# An antibody Fv against a Bacillota helix-turn-helix protein

A tryptophan on a short loop between two helices was the landmark of this site on the target, a DNA-binding helix-turn-helix protein from Bacillota. Nothing was measured: structures and outcomes alike were computed predictions.

Target sequence: MTISQAIGERILSLCKTRNITVNHLADMSGVWQSTLSEIVRGVSRNPRIKTLYQIATGFGMTLSEFLDFPEMNEVEFDDFN

Starting Fv: VH: EVQLVQSGAEVKKPGESLKISCKGSGYTSLLYWIGWVRQMPGKGLEWMGIIFLQMGNLRYSPSFQGQVTISADKSITTAYLQWSSLKASDTAMYYCARVAIENGEFQLHWGQGTLVTVSS VL: DIVMTQTPLSSPVTLGQPASISCRSSQSLVDFHGVQLLYWLQQRPGQPPRLLIYEGSNRFSGVPDRFSGSGAGTDFTLKISRVEAEDVGVYYCMQSVRQKWTFGGGTKVEIK

Predicted complex (target, then binder):
Amino acid sequence: MTISQAIGERILSLCKTRNITVNHLADMSGVWQSTLSEIVRGVSRNPRIKTLYQIATGFGMTLSEFLDFPEMNEVEFDDFN
Amino acid sequence: EVQLVQSGAEVKKPGESLKISCKGSGYTSLLYWIGWVRQMPGKGLEWMGIIFLQMGNLRYSPSFQGQVTISADKSITTAYLQWSSLKASDTAMYYCARVAIENGEFQLHWGQGTLVTVSS
Amino acid sequence: DIVMTQTPLSSPVTLGQPASISCRSSQSLVDFHGVQLLYWLQQRPGQPPRLLIYEGSNRFSGVPDRFSGSGAGTDFTLKISRVEAEDVGVYYCMQSVRQKWTFGGGTKVEIK
């Protein structure tokens, strides 16, 4: 699982728990709808830390709380070359 | 009870600068967008741009890019719309509108409007 | 940019009779989750706009149930089942795809 896929699954899981759509998250976080779409579909290779901060804030979480999930400790990074 | 209170009507001459405001109250979060909308006399609604109050994320309508400046001061829950040099064609009603999600529900609320009259 | 076309431009209606307003977009207003990013606004004479319907068909809090929205994709309709005197004003559709707003040209509802 890539870092992008792990982040996307975290977002979808939190949205499901809170009974909100990803589009509602865009409205709650200030992240552009297209940026969120690319992250949750696993197309964005390396989501920016600033973007993750905005997403966490939209959920009412700190960035560290947002990133604190087990799958984050087992991610595979893309080839940097 | 969400309220958006806009600054008062303005009468200006061409070439003068102007900054109008939209102050929000009745909510506790800064996690919302403020959009600015122009309505020329007898005409429809035109979107000018949108700003996210917490982080300042900003997008302009192509028609208004470079014509106005949108900004915010989150410490006083206020958004601004600003011209460096007014034209007679800027005579219009200007509305702010707040987009937020509260208790899982979509919210859209409008300010009362600011009438700007630009005449020589 | 997405173009929004409203019809009719004017809708004179007898009190208690229905009114129907159409909005067509140049592109689909469906987001990647299937949500219709289409909104209906009412502007009474001398007043700011107010939200009636959000996301295609959801009635906003405090809006009477005589207002209903339907449609999907590019074709949307606002219906007023029984027009009342307070319903006089201009109605706009609005889209918010990619946090860019576009309004229809407006439909004036008036009592004849």

HC and LC mark the binder's heavy and light chains, each numbered sequentially rather than by an antibody scheme.

## Either side of target Trp32

The first mutant, LC D31K, reversed the charge of a CDR-L1 aspartate that only grazed target Asn23. According to the model, it decreased binding sharply, and the starting design stayed. No reliable pose emerged, so the contacts offered no explanation, though a positive charge may have been unwelcome here.

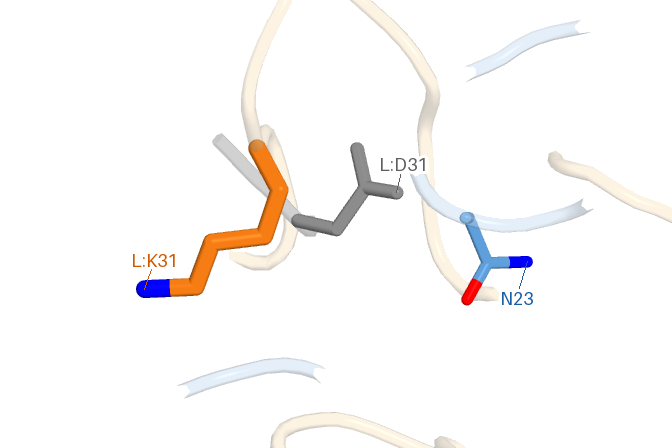
LC D31K beside target Asn23, with the old side chain gray, the new one orange and the target blue. Throughout, dashed lines are the polar contacts of just the one model drawn; the text follows the consensus of the predictions, so the two can differ.

HC F52S removed a CDR-H2 ring that lay against target Met28, Ser29 and Gly30. The prediction was a large regression from the starting design. Again the binder could not be placed with confidence, perhaps because serine was too small to cover the turn leading to target Trp32.

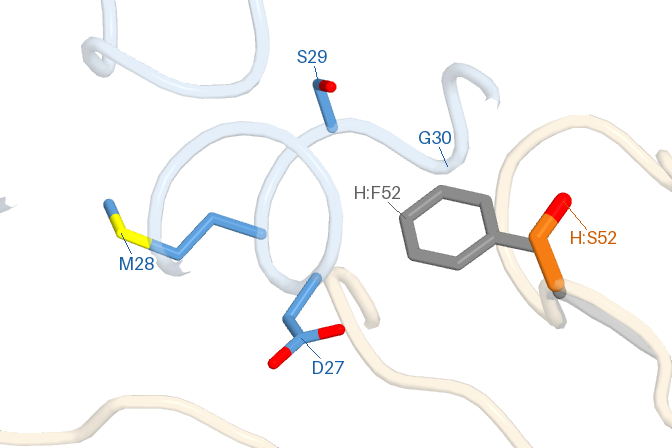
HC F52S with target Asp27, Met28, Ser29 and Gly30.

## The light chain around target Gln33

LC R98D replaced a CDR-L3 arginine that hydrogen-bonded to target Gln33 through its own backbone. Once it was in the sequence, predicted affinity was much higher, and this became the best design so far. The aspartate kept that bond and added others to the backbone of target Gln33 and Ser34 and to the serine's side chain, against which it also packed. These residues begin a helix, where free amides and a partial positive charge probably suited a carboxylate. Elsewhere, HC Trp33 gained a bond to the backbone of target Ala26 and HC Val99 met target Asp27, while LC Gln99 released the backbone of target Val31.

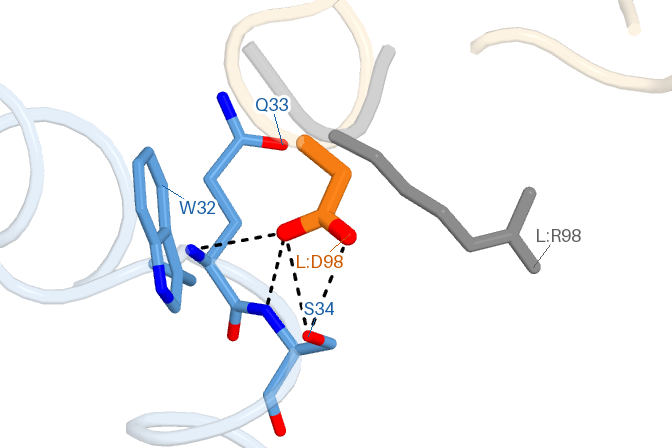
LC R98D with target Trp32, Gln33 and Ser34.

Next door, LC Q99I changed a glutamine that rested on target Trp32 and Gln33 and hydrogen-bonded to the latter's backbone. The model marked it as probably a worse binder, and it was dropped. Isoleucine kept the packing, so the likely cost was the hydrogen bond, which a hydrocarbon side chain cannot make.

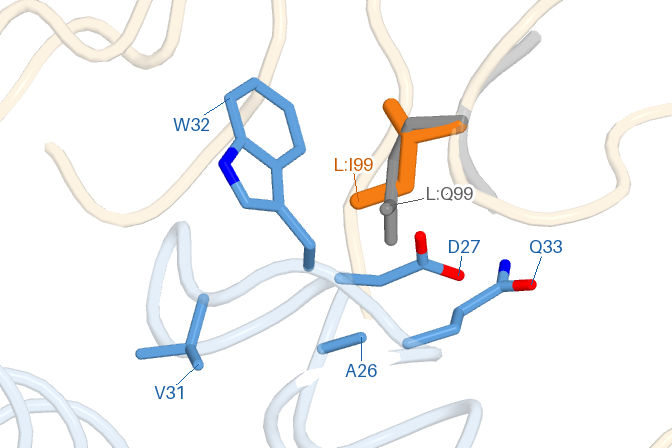
LC Q99I with target Val31, Trp32 and Gln33.

LC Q99F put a ring in place of the same glutamine, beside target Trp32 and Gln33. When it was modeled, the complex was destabilized. Phenylalanine also reached target Ala26 and Asp27, but the wider packing apparently did not repay the missing backbone bond.

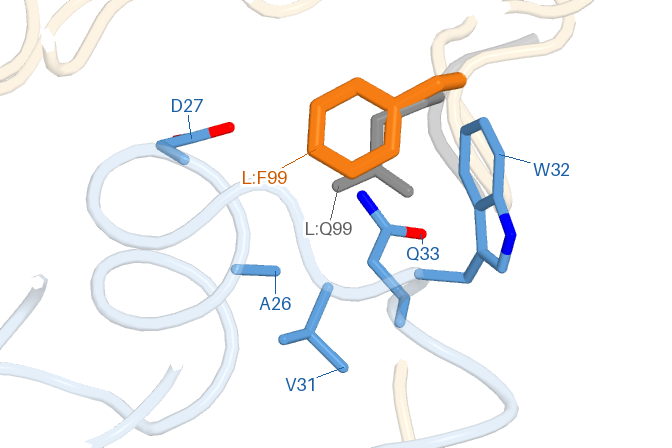
LC Q99F with target Ala26, Asp27, Trp32 and Gln33.

In CDR-L1, LC F32N replaced a phenylalanine lying against target Val40 and Arg41. The model left binding essentially unaffected, and phenylalanine stayed. Asparagine hydrogen-bonded to target Ser37 instead, plausibly an even trade for the lost packing.

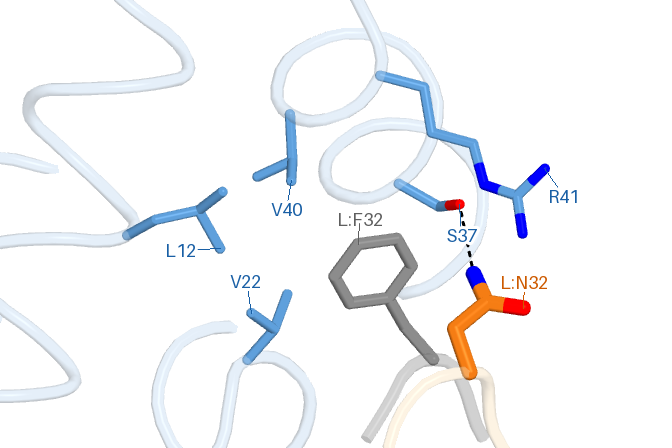
LC F32N with target Ser37, Val40 and Arg41.

LC Q99N shortened by one methylene the glutamine that spanned target Trp32 and Gln33. This was a large predicted step back from the best design so far. Asparagine still touched the tryptophan but lost Gln33 altogether, and HC Trp33 lost its bond to target Ala26. An amide evidently needed glutamine's reach to be useful here.

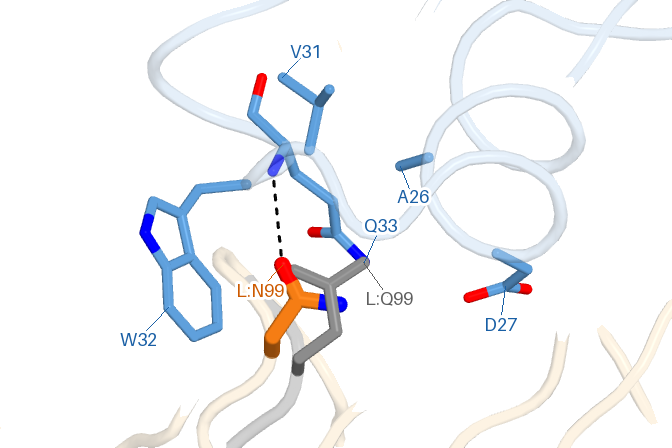
LC Q99N with target Ala26, Trp32 and Gln33.

LC L37D put a carboxylate where a CDR-L1 leucine had leaned on target Asn23. With it in place, affinity was expected to be higher, and the mutation was carried forward. The aspartate hydrogen-bonded to target Gln33, while LC Asp31 gained a bond to target Asn23 and LC Phe32 reached target Leu12. This arrangement seemingly outweighed the contacts that LC Ser96 and Gln99 gave up with target Gln33.

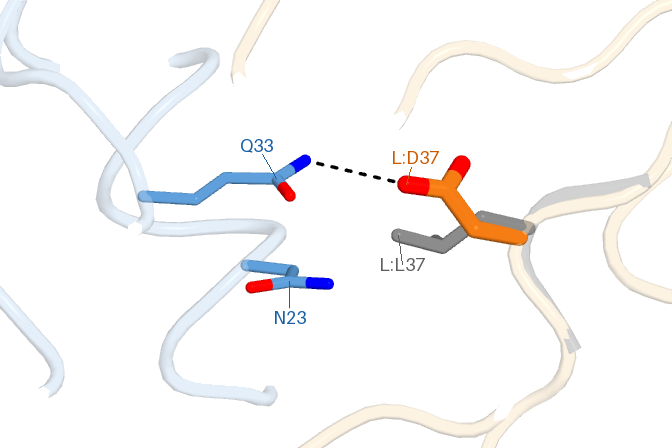
LC L37D with target Asn23 and Gln33.

LC H33Q exchanged a CDR-L1 histidine that touched target Thr21 and Val22 and bonded to the valine's backbone. It was predicted to be a probably neutral change and was not kept. Glutamine lost the threonine but preserved both the bond and the packing at the valine, which may have been enough.

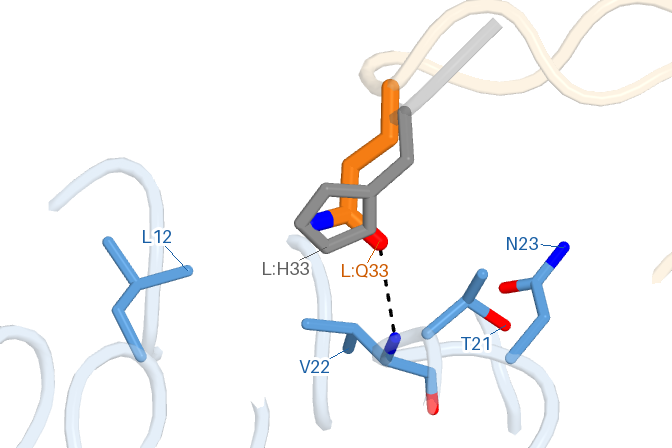
LC H33Q with target Thr21 and Val22.

## The heavy chain from target Ala26 to Thr57

HC W33R replaced a CDR-H1 tryptophan that covered target Asp27, Gly30 and Trp32 and bonded to the backbone of target Ala26. The modeled complex was about as stable as before, so tryptophan remained. Arginine kept those contacts, adding a salt bridge to target Asp27 and a bond to the backbone of target Val31. The cost of stripping water from the charges may have cancelled the gain.

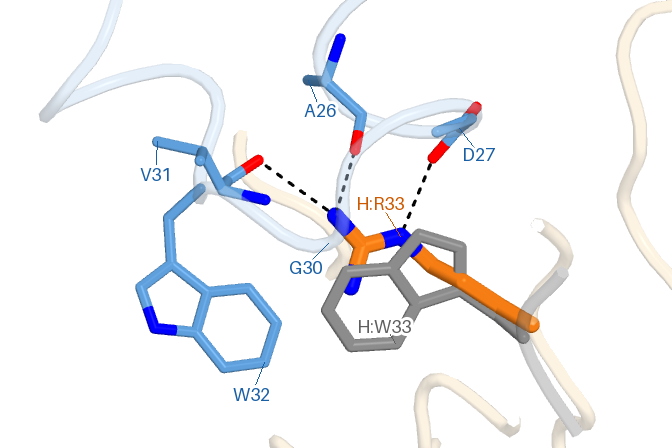
HC W33R with target Ala26, Asp27, Gly30, Val31 and Trp32.

HC M55F changed a CDR-H2 methionine that sat against target Tyr53 and Gln54. According to the model, binding increased, making this the best design so far. Phenylalanine held both neighbors and extended to target Thr57, while HC Trp33 and LC Gln99 gained hydrogen bonds to target Asp27. A broad, rigid ring probably covered this helix face better than a flexible chain.

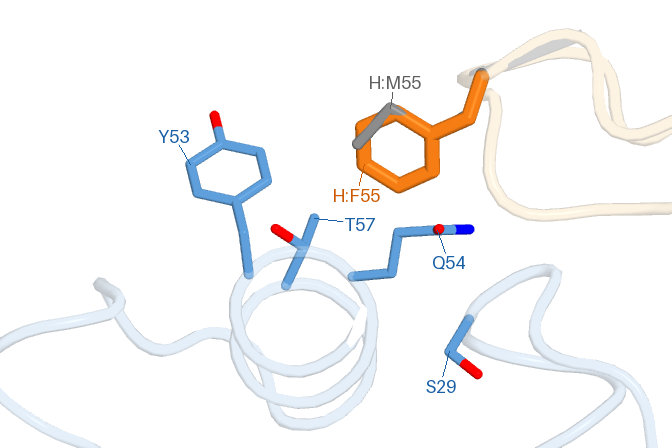
HC M55F with target Tyr53, Gln54 and Thr57.

HC F52L substituted an aliphatic side chain for the ring over target Met28, Ser29 and Gly30. The prediction fell far below the best design so far. Leucine only brushed that stretch, and HC Trp33 lost its packing against target Gly30 and Trp32. Together with the serine mutant, this suggested that the turn needed a large, flat surface, which may also have kept the neighboring binder tryptophan seated.

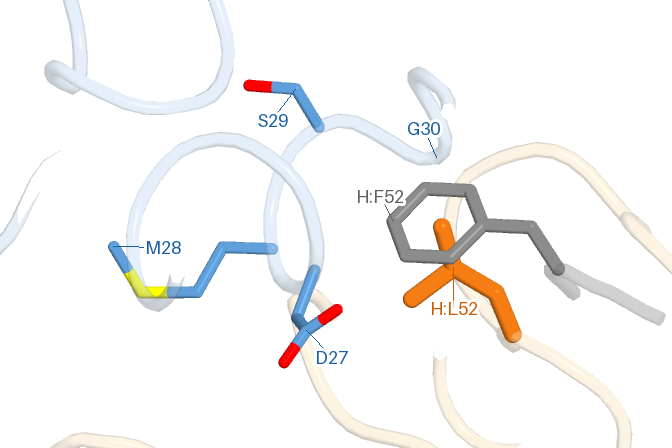
HC F52L with target Asp27, Met28, Ser29 and Gly30.

## Light-chain positions near target Asn23 and Gln33

LC D31E lengthened the aspartate that by now packed against target Asn23 and hydrogen-bonded to it. With glutamate in the sequence, computed affinity was essentially unchanged, and aspartate stayed. Glutamate made no lasting target contact, and LC His33 lost some of its own. Set beside the lysine mutant, this implied that charge mattered more here than the particular bond.

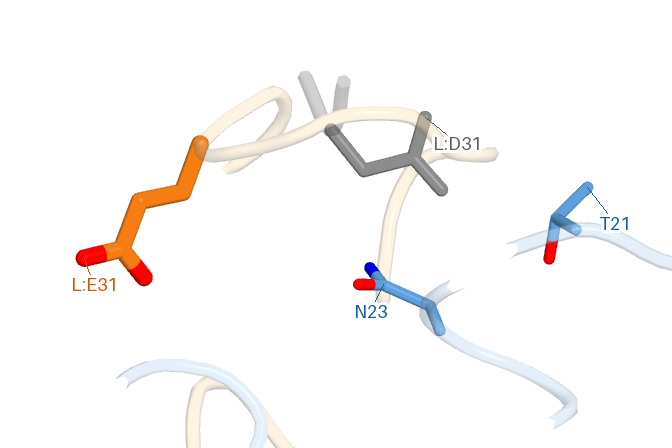
LC D31E with target Thr21 and Asn23.

LC V97S altered a CDR-L3 valine that scarcely reached target Gln33. The model rated it as probably neutral, and it was not adopted. Serine was equally peripheral, which may explain the tolerance, although some nearby contacts lapsed, including the bond from LC Asp37 to target Gln33.

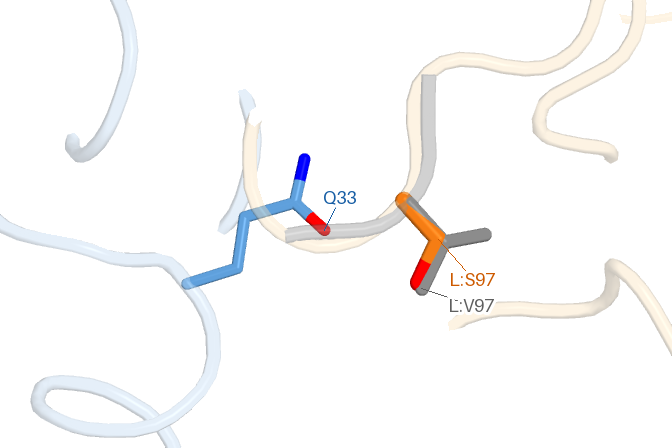
LC V97S with target Gln33.

## Heavy-chain positions near target Gly30 and His24

HC N57Y replaced a CDR-H2 asparagine that touched target Trp32 and bridged the backbone of target Gly30 to target Gln54 with hydrogen bonds. When it was modeled, the complex was less stable, and asparagine was retained. Tyrosine packed against and bonded to target Lys50 and Gln54 but left the loop, and HC Trp33 lost its bond to target Asp27. The ring was probably too long to make the original bridge.

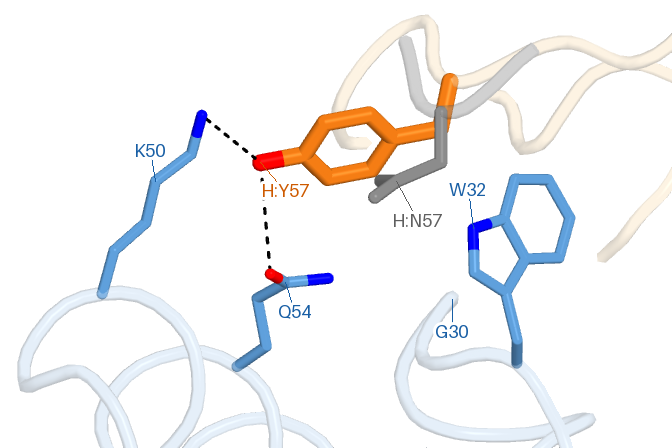
HC N57Y with target Gly30, Trp32, Lys50 and Gln54.

HC I101V trimmed a CDR-H3 isoleucine lying along target His24, Asp27 and Met28. Predicted binding was about the same, and isoleucine stayed. Valine lost the aspartate but still met the histidine and methionine, presumably the more useful contacts.

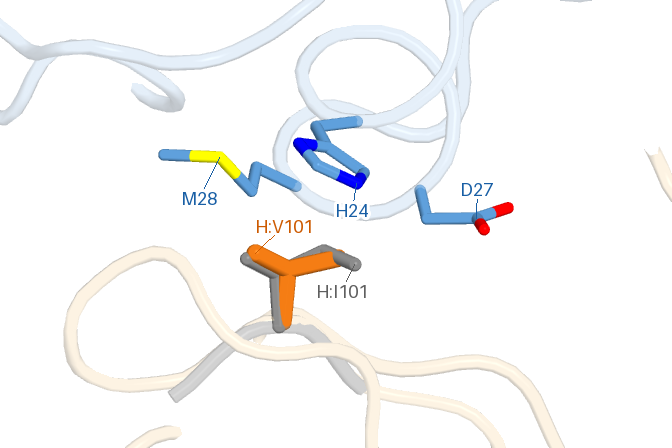
HC I101V with target His24, Asp27 and Met28.

## The whole interface

The best design overall carried HC M55F + LC L37D + LC R98D. It was predicted to bind far better than the start, with a confidently modeled interface.

Final Fv: VH: EVQLVQSGAEVKKPGESLKISCKGSGYTSLLYWIGWVRQMPGKGLEWMGIIFLQFGNLRYSPSFQGQVTISADKSITTAYLQWSSLKASDTAMYYCARVAIENGEFQLHWGQGTLVTVSS VL: DIVMTQTPLSSPVTLGQPASISCRSSQSLVDFHGVQDLYWLQQRPGQPPRLLIYEGSNRFSGVPDRFSGSGAGTDFTLKISRVEAEDVGVYYCMQSVDQKWTFGGGTKVEIK

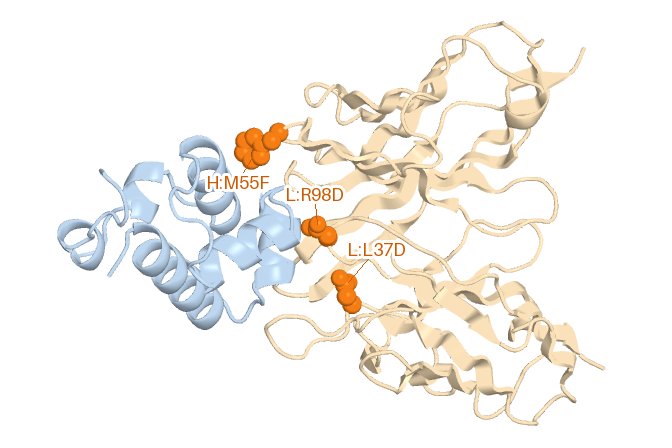
The final complex, with the target pale blue, the binder pale orange and the side chains from HC M55F + LC L37D + LC R98D as orange spheres.

On the light chain, the predictions favored polar side chains fitted to the helix that starts at target Gln33: aspartate at LC 98 to cap it, aspartate at LC 37 alongside, and glutamine at LC 99 to reach its backbone while resting on target Trp32. LC 31, near target Asn23, accepted either acidic residue.

On the heavy chain, they favored phenylalanine at HC 52 over target Met28 to Gly30, another at HC 55 against target Tyr53, Gln54 and Thr57, and a compact asparagine at HC 57 linking the two patches. HC 33 and 101 and LC 32, 33 and 97 each tolerated the one alternative tried.

The changes to avoid, by these predictions, were a positive charge at LC 31 or 98, a smaller nonaromatic residue at HC 52, and any side chain at LC 99 or HC 57 that gave up the hydrogen bond to the target's backbone, even in return for new packing.